The surface covered by the binder consists mostly of loops, together with a strand tryptophan and a helix arginine, and mixes nonpolar side chains with acidic ones. It belongs to a bacterial protein containing a dual specificity phosphatase catalytic domain. The binder is a 66-residue miniprotein that meets it with two helices. All structures and binding effects described here are computed, and none is measured.

Target sequence: MNSIPPPVEVADRIWVGGTPDAFTIETLHTQGITHVLNVSTEPENPAVNLAVRVEWVPTIDDFLPKPISWFRRGVAFAARALNDPSQKIYIHCREGRHRGPLMTYVILRALRGFTPTEARRAISAKRPVADFPDVYLTSAETYLRHITHSSTADRTD

Starting binder sequence: METREQQKLRLEIEEKFRSADFFLNARLRLLKKGVDPNSPEFKFISSRMRSYLRMGIEKAEEYSAQ

Co-folded model of the target and the binder:
Amino acid sequence: MNSIPPPVEVADRIWVGGTPDAFTIETLHTQGITHVLNVSTEPENPAVNLAVRVEWVPTIDDFLPKPISWFRRGVAFAARALNDPSQKIYIHCREGRHRGPLMTYVILRALRGFTPTEARRAISAKRPVADFPDVYLTSAETYLRHITHSSTADRTD
Amino acid sequence: METREQQKLRLEIEEKFRSADFFLNARLRLLKKGVDPNSPEFKFISSRMRSYLRMGIEKAEEYSAQ
């Protein structure tokens, strides 16, 4: 069909998009992206791997609940990246429609204190192609409840 | 930079995720036809989908560790 919409900053130092092509890679460099969180099923472009820190946390776009472990890995990487104010993170799946936006949603909720509405609005205002299936959002909220309860004890899953 | 071993792993990863997608599409077709999600056929398809997804993730971790 058409080209994937270019990367966009949806909140301070948090970028969302699709699989990096040559233009996207140049944009990541010129915008000072230091960290890439790839949630697609494809390995990251080698040029990106050489230039920035990459974490690969793959899933398929199956419209089923995402496991707590998937959210945990993405949020942990984002937390490490964003703790340094000079660092910026690019979160992507293939098209930047579902999986990438979902991870970004939970990062905004967990690390920036956004309400569900604020997180969706922040993403959708800058990236209109982003879409949030209810089942995905519910699984993200399950993760968020889990980390709230885990803050009271070292419970195993 | 990708070694020959990494190239082989990448192809295996792609194969596992492609298989997961195949069973995902089969699962979606069963849902469209109104097949009972608790039926043995639906459970089998779903289990295969999840199994290939898990295998792809494990191989992706192995690939990344190199």
């Amino acid at each position: 069909m058409n080209s994937i919409p270019p990367p966009v900053e949806v909140a301070d130092r948090i970028w969302v998009g699709g699989t990096p092509d040559a233009f996207t890679i140049e944009t990541l460099h010129t915008q000072g992206i230091t960290h890439v969180l790839n949630v697609s099923t494809e390995p990251e472009n080698p040029a990106v791997n050489l230039a920035v820190r990459v974490e690969w946390v793959p899933t398929i776009d199956d419209f089923l609940p995402k496991p707590i472990s998937w959210f945990r890995r993405g949020v942990a990487f984002a937390a490490r990246a964003l703790n340094d104010p000079s660092q910026k993170i690019y979160i992507h799946c293939r098209e930047g429609r579902h999986r990438g936006p979902l991870m970004t949603y939970v990062i905004l909720r967990a690390l920036r204190g956004f309400t569900p509405t604020e997180a969706r609005r922040a993403i959708s205002a800058k990236r209109p192609v982003a879409d949030f299936p209810d089942v995905y959002l519910t699984s993200a909220e399950t993760y968020l409840r889990h980390i709230t309860h885990s803050s009271t004890a070292d419970r195993t899953d | 930079m990708e070694t020959r071993e990494q190239q082989k792993l990448r192809l295996e990863i792609e194969e596992k995720f492609r298989s997961a997608d195949f069973f995902l599409n089969a699962r979606l077709r069963l849902l469209k036809k109104g097949v009972d999600p608790n039926s043995p056929e639906f459970k089998f398809i779903s289990s295969r989908m999840r199994s290939y997804l898990r295998m792809g993730i494990e191989k992706a971790e192995e690939y990344s560790a190199q």

At the start, binder helix 1 sets Arg10 against target Pro43, Ile13 against Trp56, Phe17 against Thr41 and Pro58, Leu24 against Asp62, and Arg27 against Leu64. On helix 2, Met49 and Leu53 meet target Ile60, Ala60 meets Trp56 and Pro58, Tyr63 meets Trp56, and Glu61 forms a salt bridge with Arg73. Each trial alters the baseline, the best design so far, and is compared with it.

Trial 1 introduces p.Asp21Glu/p.Leu24Asn/p.Leu53Asn, which is predicted to strengthen the interaction greatly. Asp21 only grazes target Ile60, whereas the longer Glu21 reaches Thr41, hydrogen-bonding and packing there, and forms a salt bridge with Arg94. Asn24 keeps the leucine's contact with target Asp62 and adds Ile60 and a hydrogen bond to the Asp61 backbone. Asn53 stays against target Ile60. Elsewhere, binder Phe17 gains Ile60, Leu28 gains Phe63, and Arg27 bonds to the Asp62 backbone. Polar groups plausibly suit this exposed loop backbone, but no single substitution can be credited. All three enter the baseline.

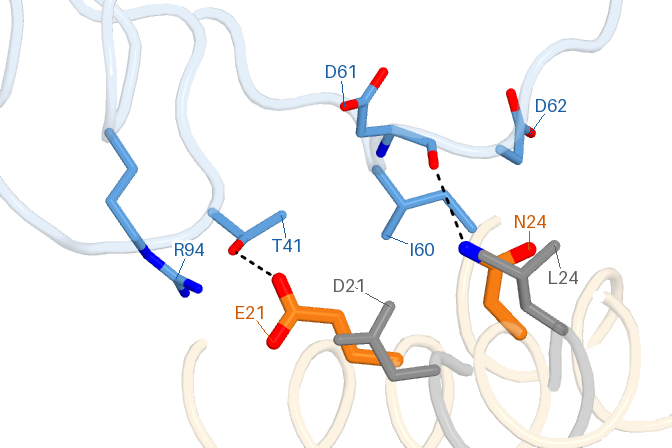
p.Leu24Asn and p.Asp21Glu near target Thr41, Ile60, Asp61, Asp62 and Arg94, with old side chains gray, new ones orange and target residues blue. Throughout, dashed lines are the polar contacts of just the one model drawn; a bond that most other predictions lack is treated as absent in the text.

In trial 2, the p.Arg27Ala variant loses heavily to the baseline on predicted affinity. Arg27 on helix 1 hydrogen-bonds to the backbone of target Asp62 and lies against Leu64. A methyl group offers neither the reach nor the donor, which may be why the variant cannot be placed reliably on the target. Arg27 stays.

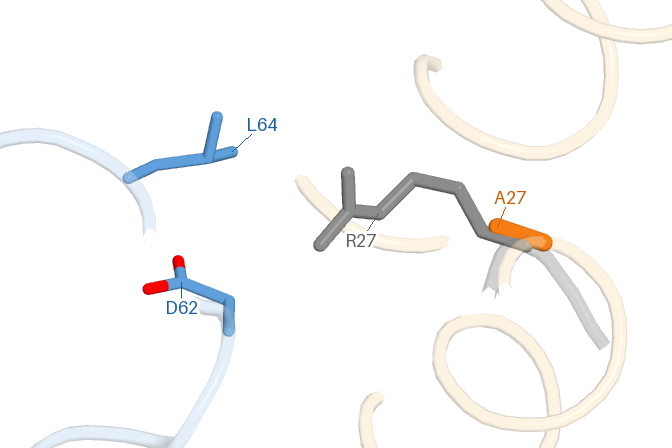
p.Arg27Ala, superimposed on the baseline pose, with target Asp62 and Leu64.

In trial 3, p.Leu28Ser probably binds worse than the baseline, according to the prediction. Leu28 on helix 1 rests on target Phe63, while the small, polar serine finds no lasting partner. The salt bridge from Glu21 to target Arg94 also goes. Binder Phe17 gains target Thr59, Met49 gains Asp62 and Asn53 bonds to the Ile60 backbone, apparently without compensating. Leu28 is kept.

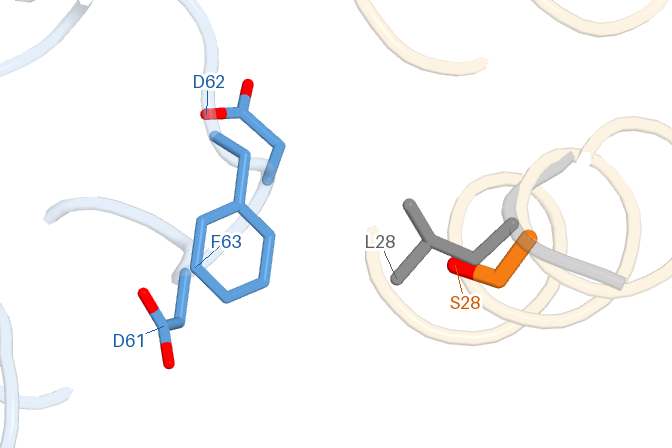
p.Leu28Ser with target Asp61, Asp62 and Phe63.

With p.Ala20Asn in trial 4, the binder is expected to bind much less avidly. Ala20 on helix 1 sits against target Ile60, and with asparagine there the complex has no dependable arrangement. The site may be too tight for a larger side chain, and it offers an amide a nonpolar neighbour. The baseline is unchanged.

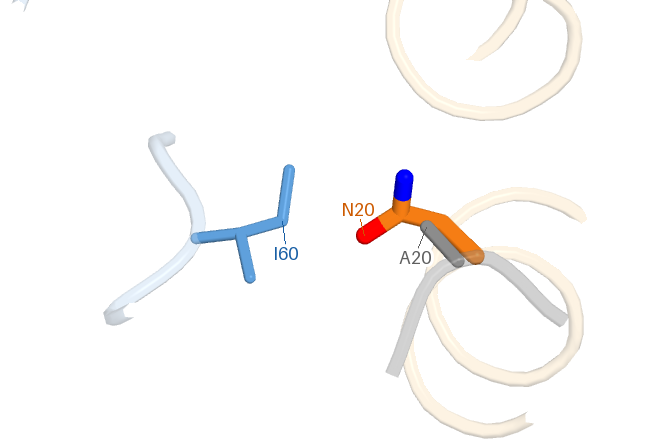
p.Ala20Asn with target Ile60.

In trial 5, p.Phe17Leu/p.Arg27Tyr/p.Leu28Met is computed to be very harmful to binding. It replaces the ring spanning target Thr41, Pro58 and Ile60, the arginine at Asp62 and Leu64, and the leucine on Phe63. No trustworthy binding geometry emerges. Losing Arg27 could suffice, given trial 2, but the effects are not separated, and none of the substitutions is retained.

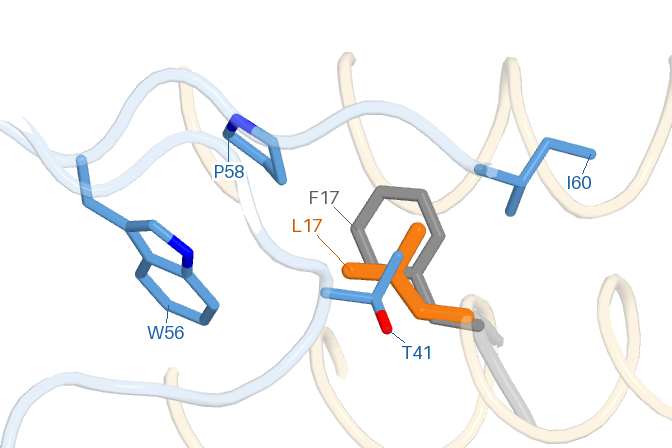
p.Phe17Leu, superimposed on the baseline pose, with target Thr41, Trp56, Pro58 and Ile60.

Trial 6 introduces p.Glu14Tyr/p.Ala20Gln/p.Ile57Leu, which is predicted to weaken the interaction greatly. In the baseline, Glu14 on helix 1 lies against target Pro43, Ala20 against Ile60, and Ile57 on helix 2 just brushes Pro58. The variant's placement is uncertain. Crowding by Gln20 would agree with trial 4, although the other substitutions may contribute. All are discarded.

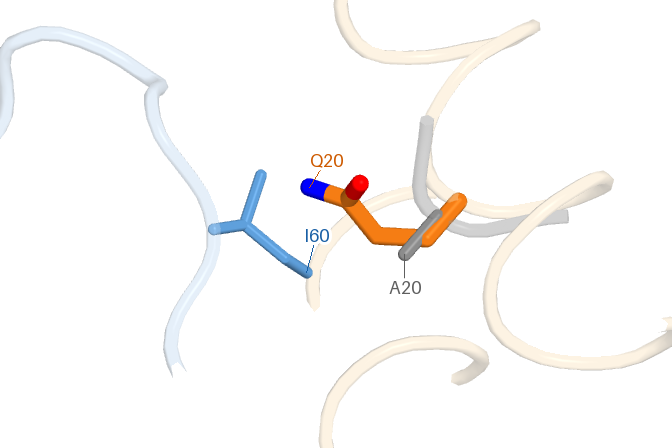
p.Ala20Gln with target Ile60.

In trial 7, the p.Arg27Trp variant falls far behind the baseline on computed affinity. No credible complex is obtained to show what replaces the contacts with target Asp62 and Leu64. Since a large side chain fares as poorly as alanine, bulk alone seems insufficient; a flexible chain with a charged, hydrogen-bonding tip probably fits this acidic loop better. Arg27 remains.

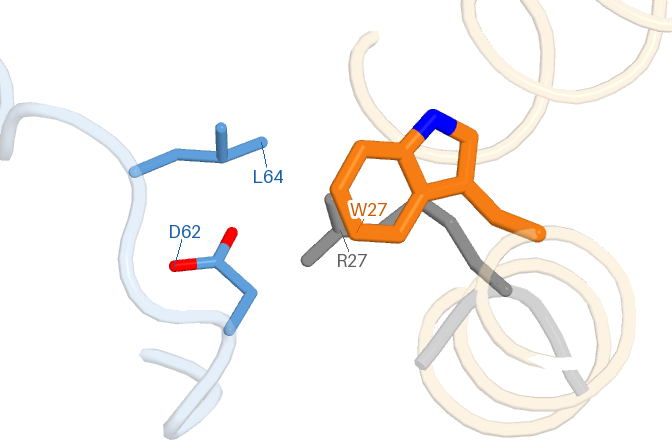
p.Arg27Trp with target Asp62 and Leu64.

In trial 8, p.Glu61Trp is predicted to bind worse than the baseline. Glu61 on helix 2 now makes only marginal contact with target Arg73, and the indole packs against that arginine. Binder Ala60 gains target Trp56, but binder Ser64 loses its hydrogen bond to Arg73 and Phe17 loses Ile60. These losses, or removal of an acid near a positive charge, may outweigh the added packing. Glu61 is kept.

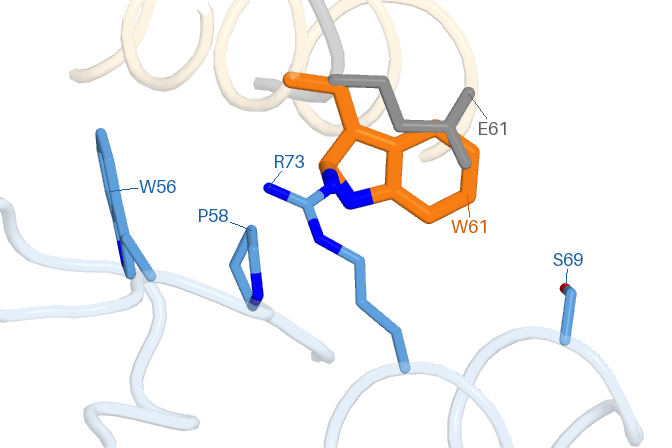
p.Glu61Trp with target Trp56, Pro58, Ser69 and Arg73.

With p.Phe17His in trial 9, the modelled binder binds far less avidly. Phe17 on helix 1 covers target Thr41, Pro58 and Ile60, and the histidine variant settles into no convincing position. Imidazole is aromatic but smaller and more polar, so it is presumably a poor match for this largely nonpolar patch. Phe17 stays.

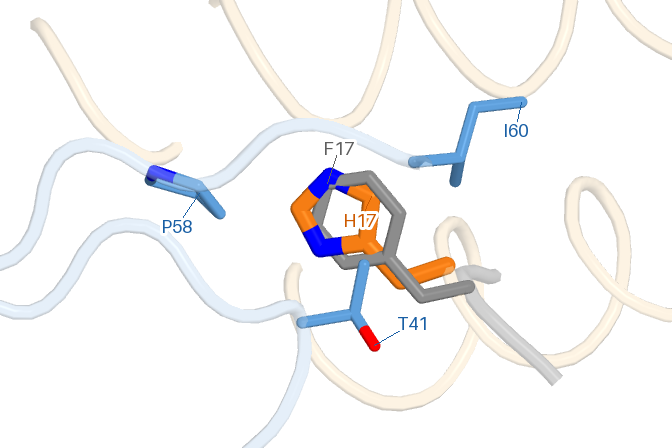
p.Phe17His with target Thr41, Pro58 and Ile60.

In trial 10, p.Leu28Arg is expected to be strongly detrimental to binding. Like serine, arginine fails to hold target Phe63. In addition, binder Asn24 loses Ile60 and its bond to the Asp61 backbone, and Arg27 loses its bond to the Asp62 backbone, while Glu61 gains packing on target Arg73. The leucine may therefore help keep its hydrogen-bonding neighbours in register, and it is retained.

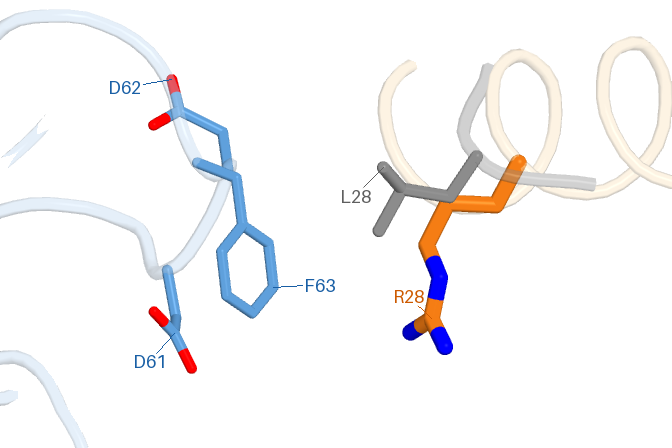
p.Leu28Arg with target Asp61, Asp62 and Phe63.

Trial 11 introduces p.Glu14Val, which is predicted to strengthen the interaction. Both side chains lie against target Pro43, and the only addition is packing of binder Glu61 on target Arg73, so the contacts explain little. A compact nonpolar group may suit the proline ring better than a carboxylate does, particularly with target Glu42 adjacent. Val14 joins the baseline.

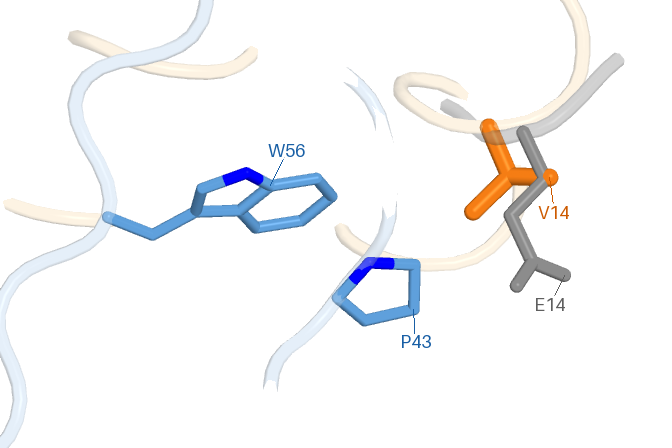
p.Glu14Val with target Pro43 and Trp56.

In trial 12, the p.Arg10Val/p.Arg27Lys/p.Ile57Tyr variant loses by a wide margin on predicted affinity. Val10 keeps target Pro43 and adds Trp56. Tyr57 exchanges a faint contact with target Pro58 for packing on Thr59 and Pro67 and a hydrogen bond to Thr59. Lys27, however, lacks the bond to the Asp62 backbone and scarcely reaches Leu64. Binder Ala20 and Asn24 also lose target Ile60, and Glu21 loses its packing on Thr41. Positive charge alone may be inadequate at position 27, although lysine is not tested separately. The baseline stands.

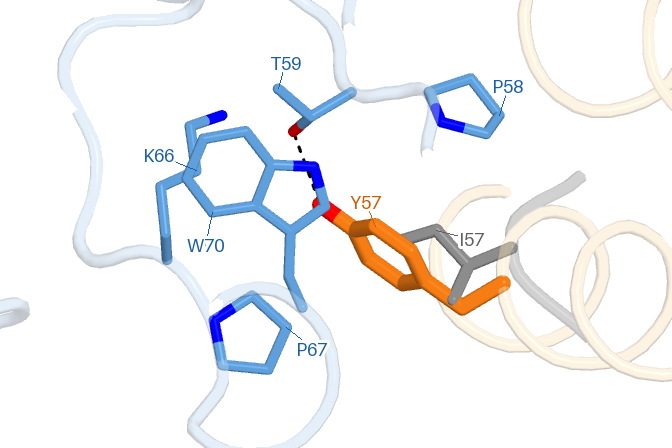
p.Ile57Tyr with target Pro58, Thr59, Lys66, Pro67 and Trp70.

In trial 13, p.Glu61Asp is predicted to bind about as well as the baseline. The shorter acid forms a salt bridge with target Arg73, where glutamate packs against it. Either acid seems acceptable, perhaps because a salt bridge gains little over the hydration it replaces. Glu61 is carried forward.

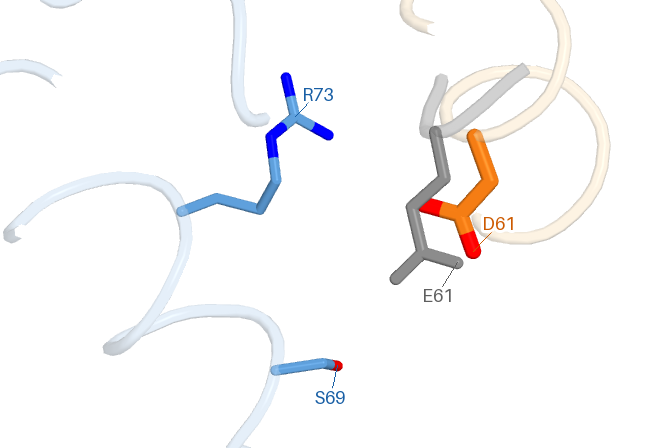
p.Glu61Asp with target Ser69 and Arg73.

With p.Phe17Ile in trial 14, the binder is expected to bind less avidly. Isoleucine keeps target Thr41 but no longer reaches Pro58 or Ile60. Binder Tyr63 also loses target Trp56, and Glu21 comes close to the like-charged target Glu42. Together with the histidine result, this suggests that the site needs both a nonpolar surface and the breadth of a phenyl ring. Phe17 remains.

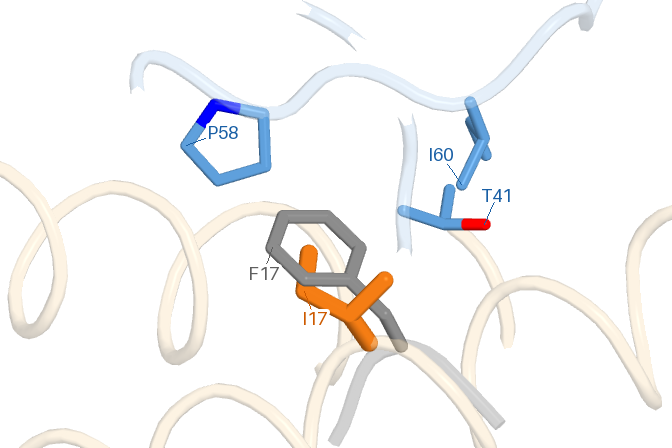
p.Phe17Ile with target Thr41, Pro58 and Ile60.

In trial 15, p.Ala20Phe is computed to be highly unfavorable for binding. A ring replaces the methyl group beside target Ile60, and the variant has no well-defined position on the target. Because nonpolar and polar replacements both fare badly, lack of room is the simplest inference. Ala20 is kept.

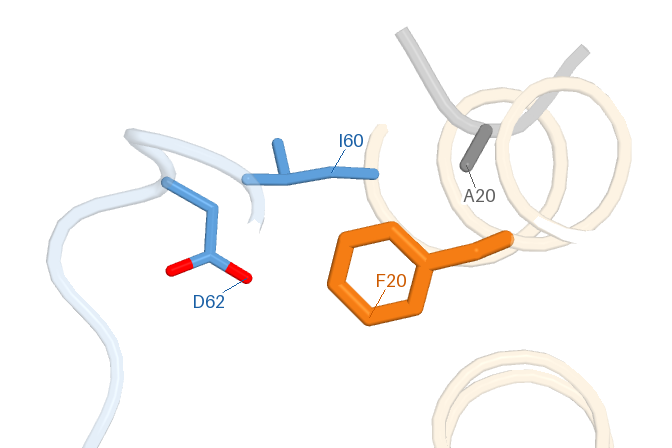
p.Ala20Phe with target Ile60 and Asp62.

Trial 16 introduces p.Phe17Arg/p.Glu21Arg/p.Arg27Ser, which is predicted to weaken the interaction severely. The phenyl ring on target Thr41, Pro58 and Ile60, the carboxylate bonded to Thr41 and the arginine at Asp62 and Leu64 are all removed, and no reliable complex results. Positions 17 and 27 are each sensitive alone, so little can be concluded about Arg21. Nothing is carried forward.

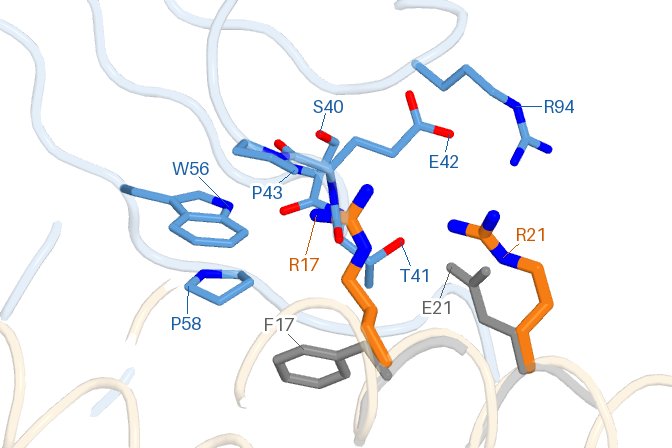
p.Phe17Arg and p.Glu21Arg, superimposed on the baseline pose, with target Thr41, Glu42, Pro43, Trp56, Pro58 and Arg94.

In trial 17, the p.Glu21Leu/p.Lys59Arg/p.Ala60Phe variant trails the baseline on predicted affinity. Leu21 gives up the hydrogen bond and packing at target Thr41 and lies on Ile60 instead. Position 59 on helix 2 makes no persistent contact as either residue. Phe60 extends the alanine's contact with target Pro58 to Trp56 and Arg73. Binder Arg18 gains a salt bridge with target Glu42, while Glu61 loses Arg73. The loss at Thr41 may outweigh the new packing, but the substitutions are not isolated. The baseline is retained.

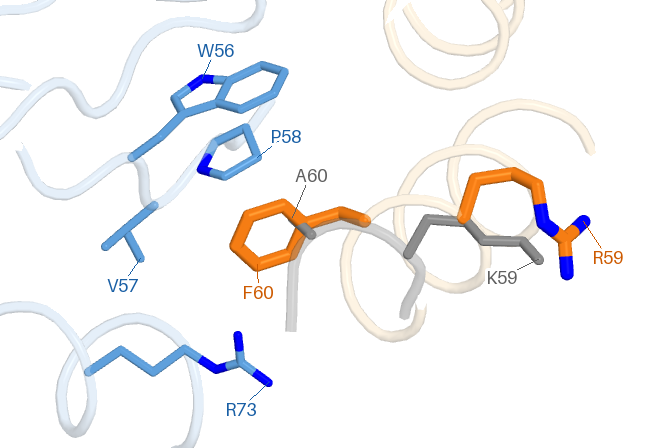
p.Ala60Phe and p.Lys59Arg with target Trp56, Val57, Pro58 and Arg73.

In trial 18, p.Ala60Trp probably binds better than the baseline, according to the prediction. Where Ala60 on helix 2 touches only target Pro58, the indole lies against Trp56, Val57, Pro58 and Arg73 and hydrogen-bonds to the Trp56 backbone. Binder Arg18 gains the salt bridge with target Glu42, although Ala20 and Asn24 lose Ile60 and Glu61 loses Arg73. Tryptophan appears to fill available space while supplying a donor that phenylalanine lacks. Trp60 enters the baseline.

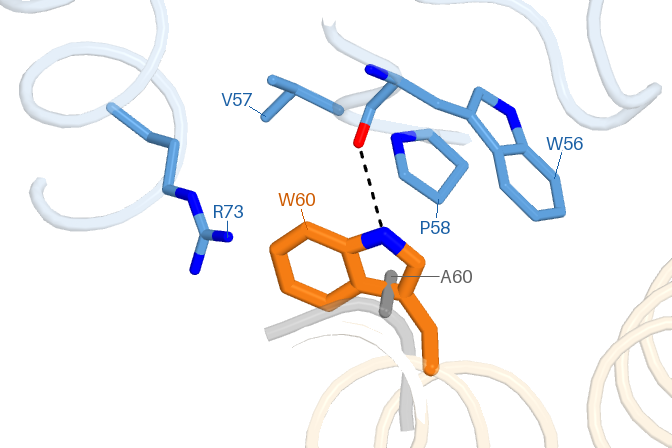
p.Ala60Trp with target Trp56, Val57, Pro58 and Arg73.

With p.Ile13Phe/p.Arg27Leu/p.Asn53Asp in trial 19, the binder is expected to bind much less avidly. In the baseline, Ile13 rests on target Trp56, Arg27 engages Asp62 and Leu64, and Asn53 meets Ile60. The variant cannot be positioned with any certainty. Loss of Arg27 is again a plausible cause, though a bulkier residue 13 or a new acid near the acidic loop may add to it. None is adopted.

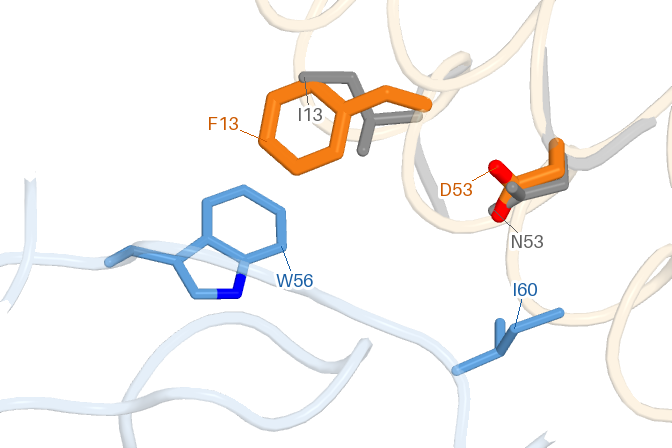
p.Asn53Asp and p.Ile13Phe, superimposed on the baseline pose, with target Trp56 and Ile60.

The best design overall is that of trial 18, carrying p.Glu14Val/p.Asp21Glu/p.Leu24Asn/p.Leu53Asn/p.Ala60Trp. It is predicted to bind far better than the starting design, and its interface is modelled with confidence.

Final binder sequence: METREQQKLRLEIVEKFRSAEFFNNARLRLLKKGVDPNSPEFKFISSRMRSYNRMGIEKWEEYSAQ

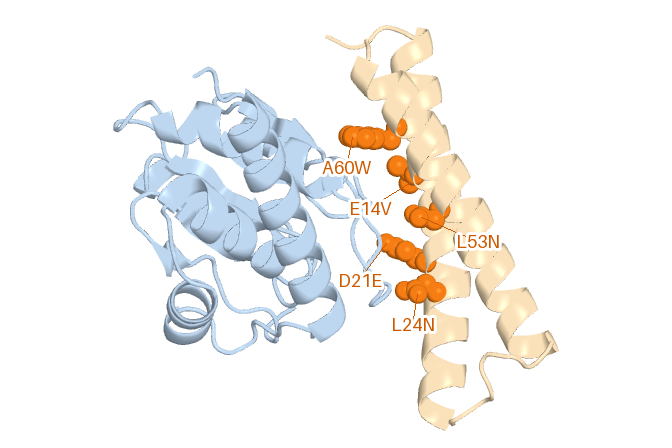
The whole final complex, with the target pale blue, the binder pale orange and side chains that differ from the start as orange spheres.

For this target, the predictions favor nonpolar packing combined with hydrogen bonds to exposed backbone. On binder helix 1, they favor phenylalanine at 17 across target Thr41, Pro58 and Ile60, arginine at 27 for the Asp62 backbone and Leu64, leucine at 28 on Phe63, a side chain as small as alanine at 20, and valine over glutamate at 14 beside Pro43. Glu21, bonded to target Thr41, Asn24, bonded to the Asp61 backbone, and Asn53, against Ile60, are supported as a group. On helix 2, the predictions favor tryptophan at 60, spanning target Trp56 to Pro58 and Arg73, and either acid at 61. They argue against enlarging position 20, replacing Arg27, placing smaller or polar residues at 17, placing polar or charged residues at 28, and moving the tryptophan to 61.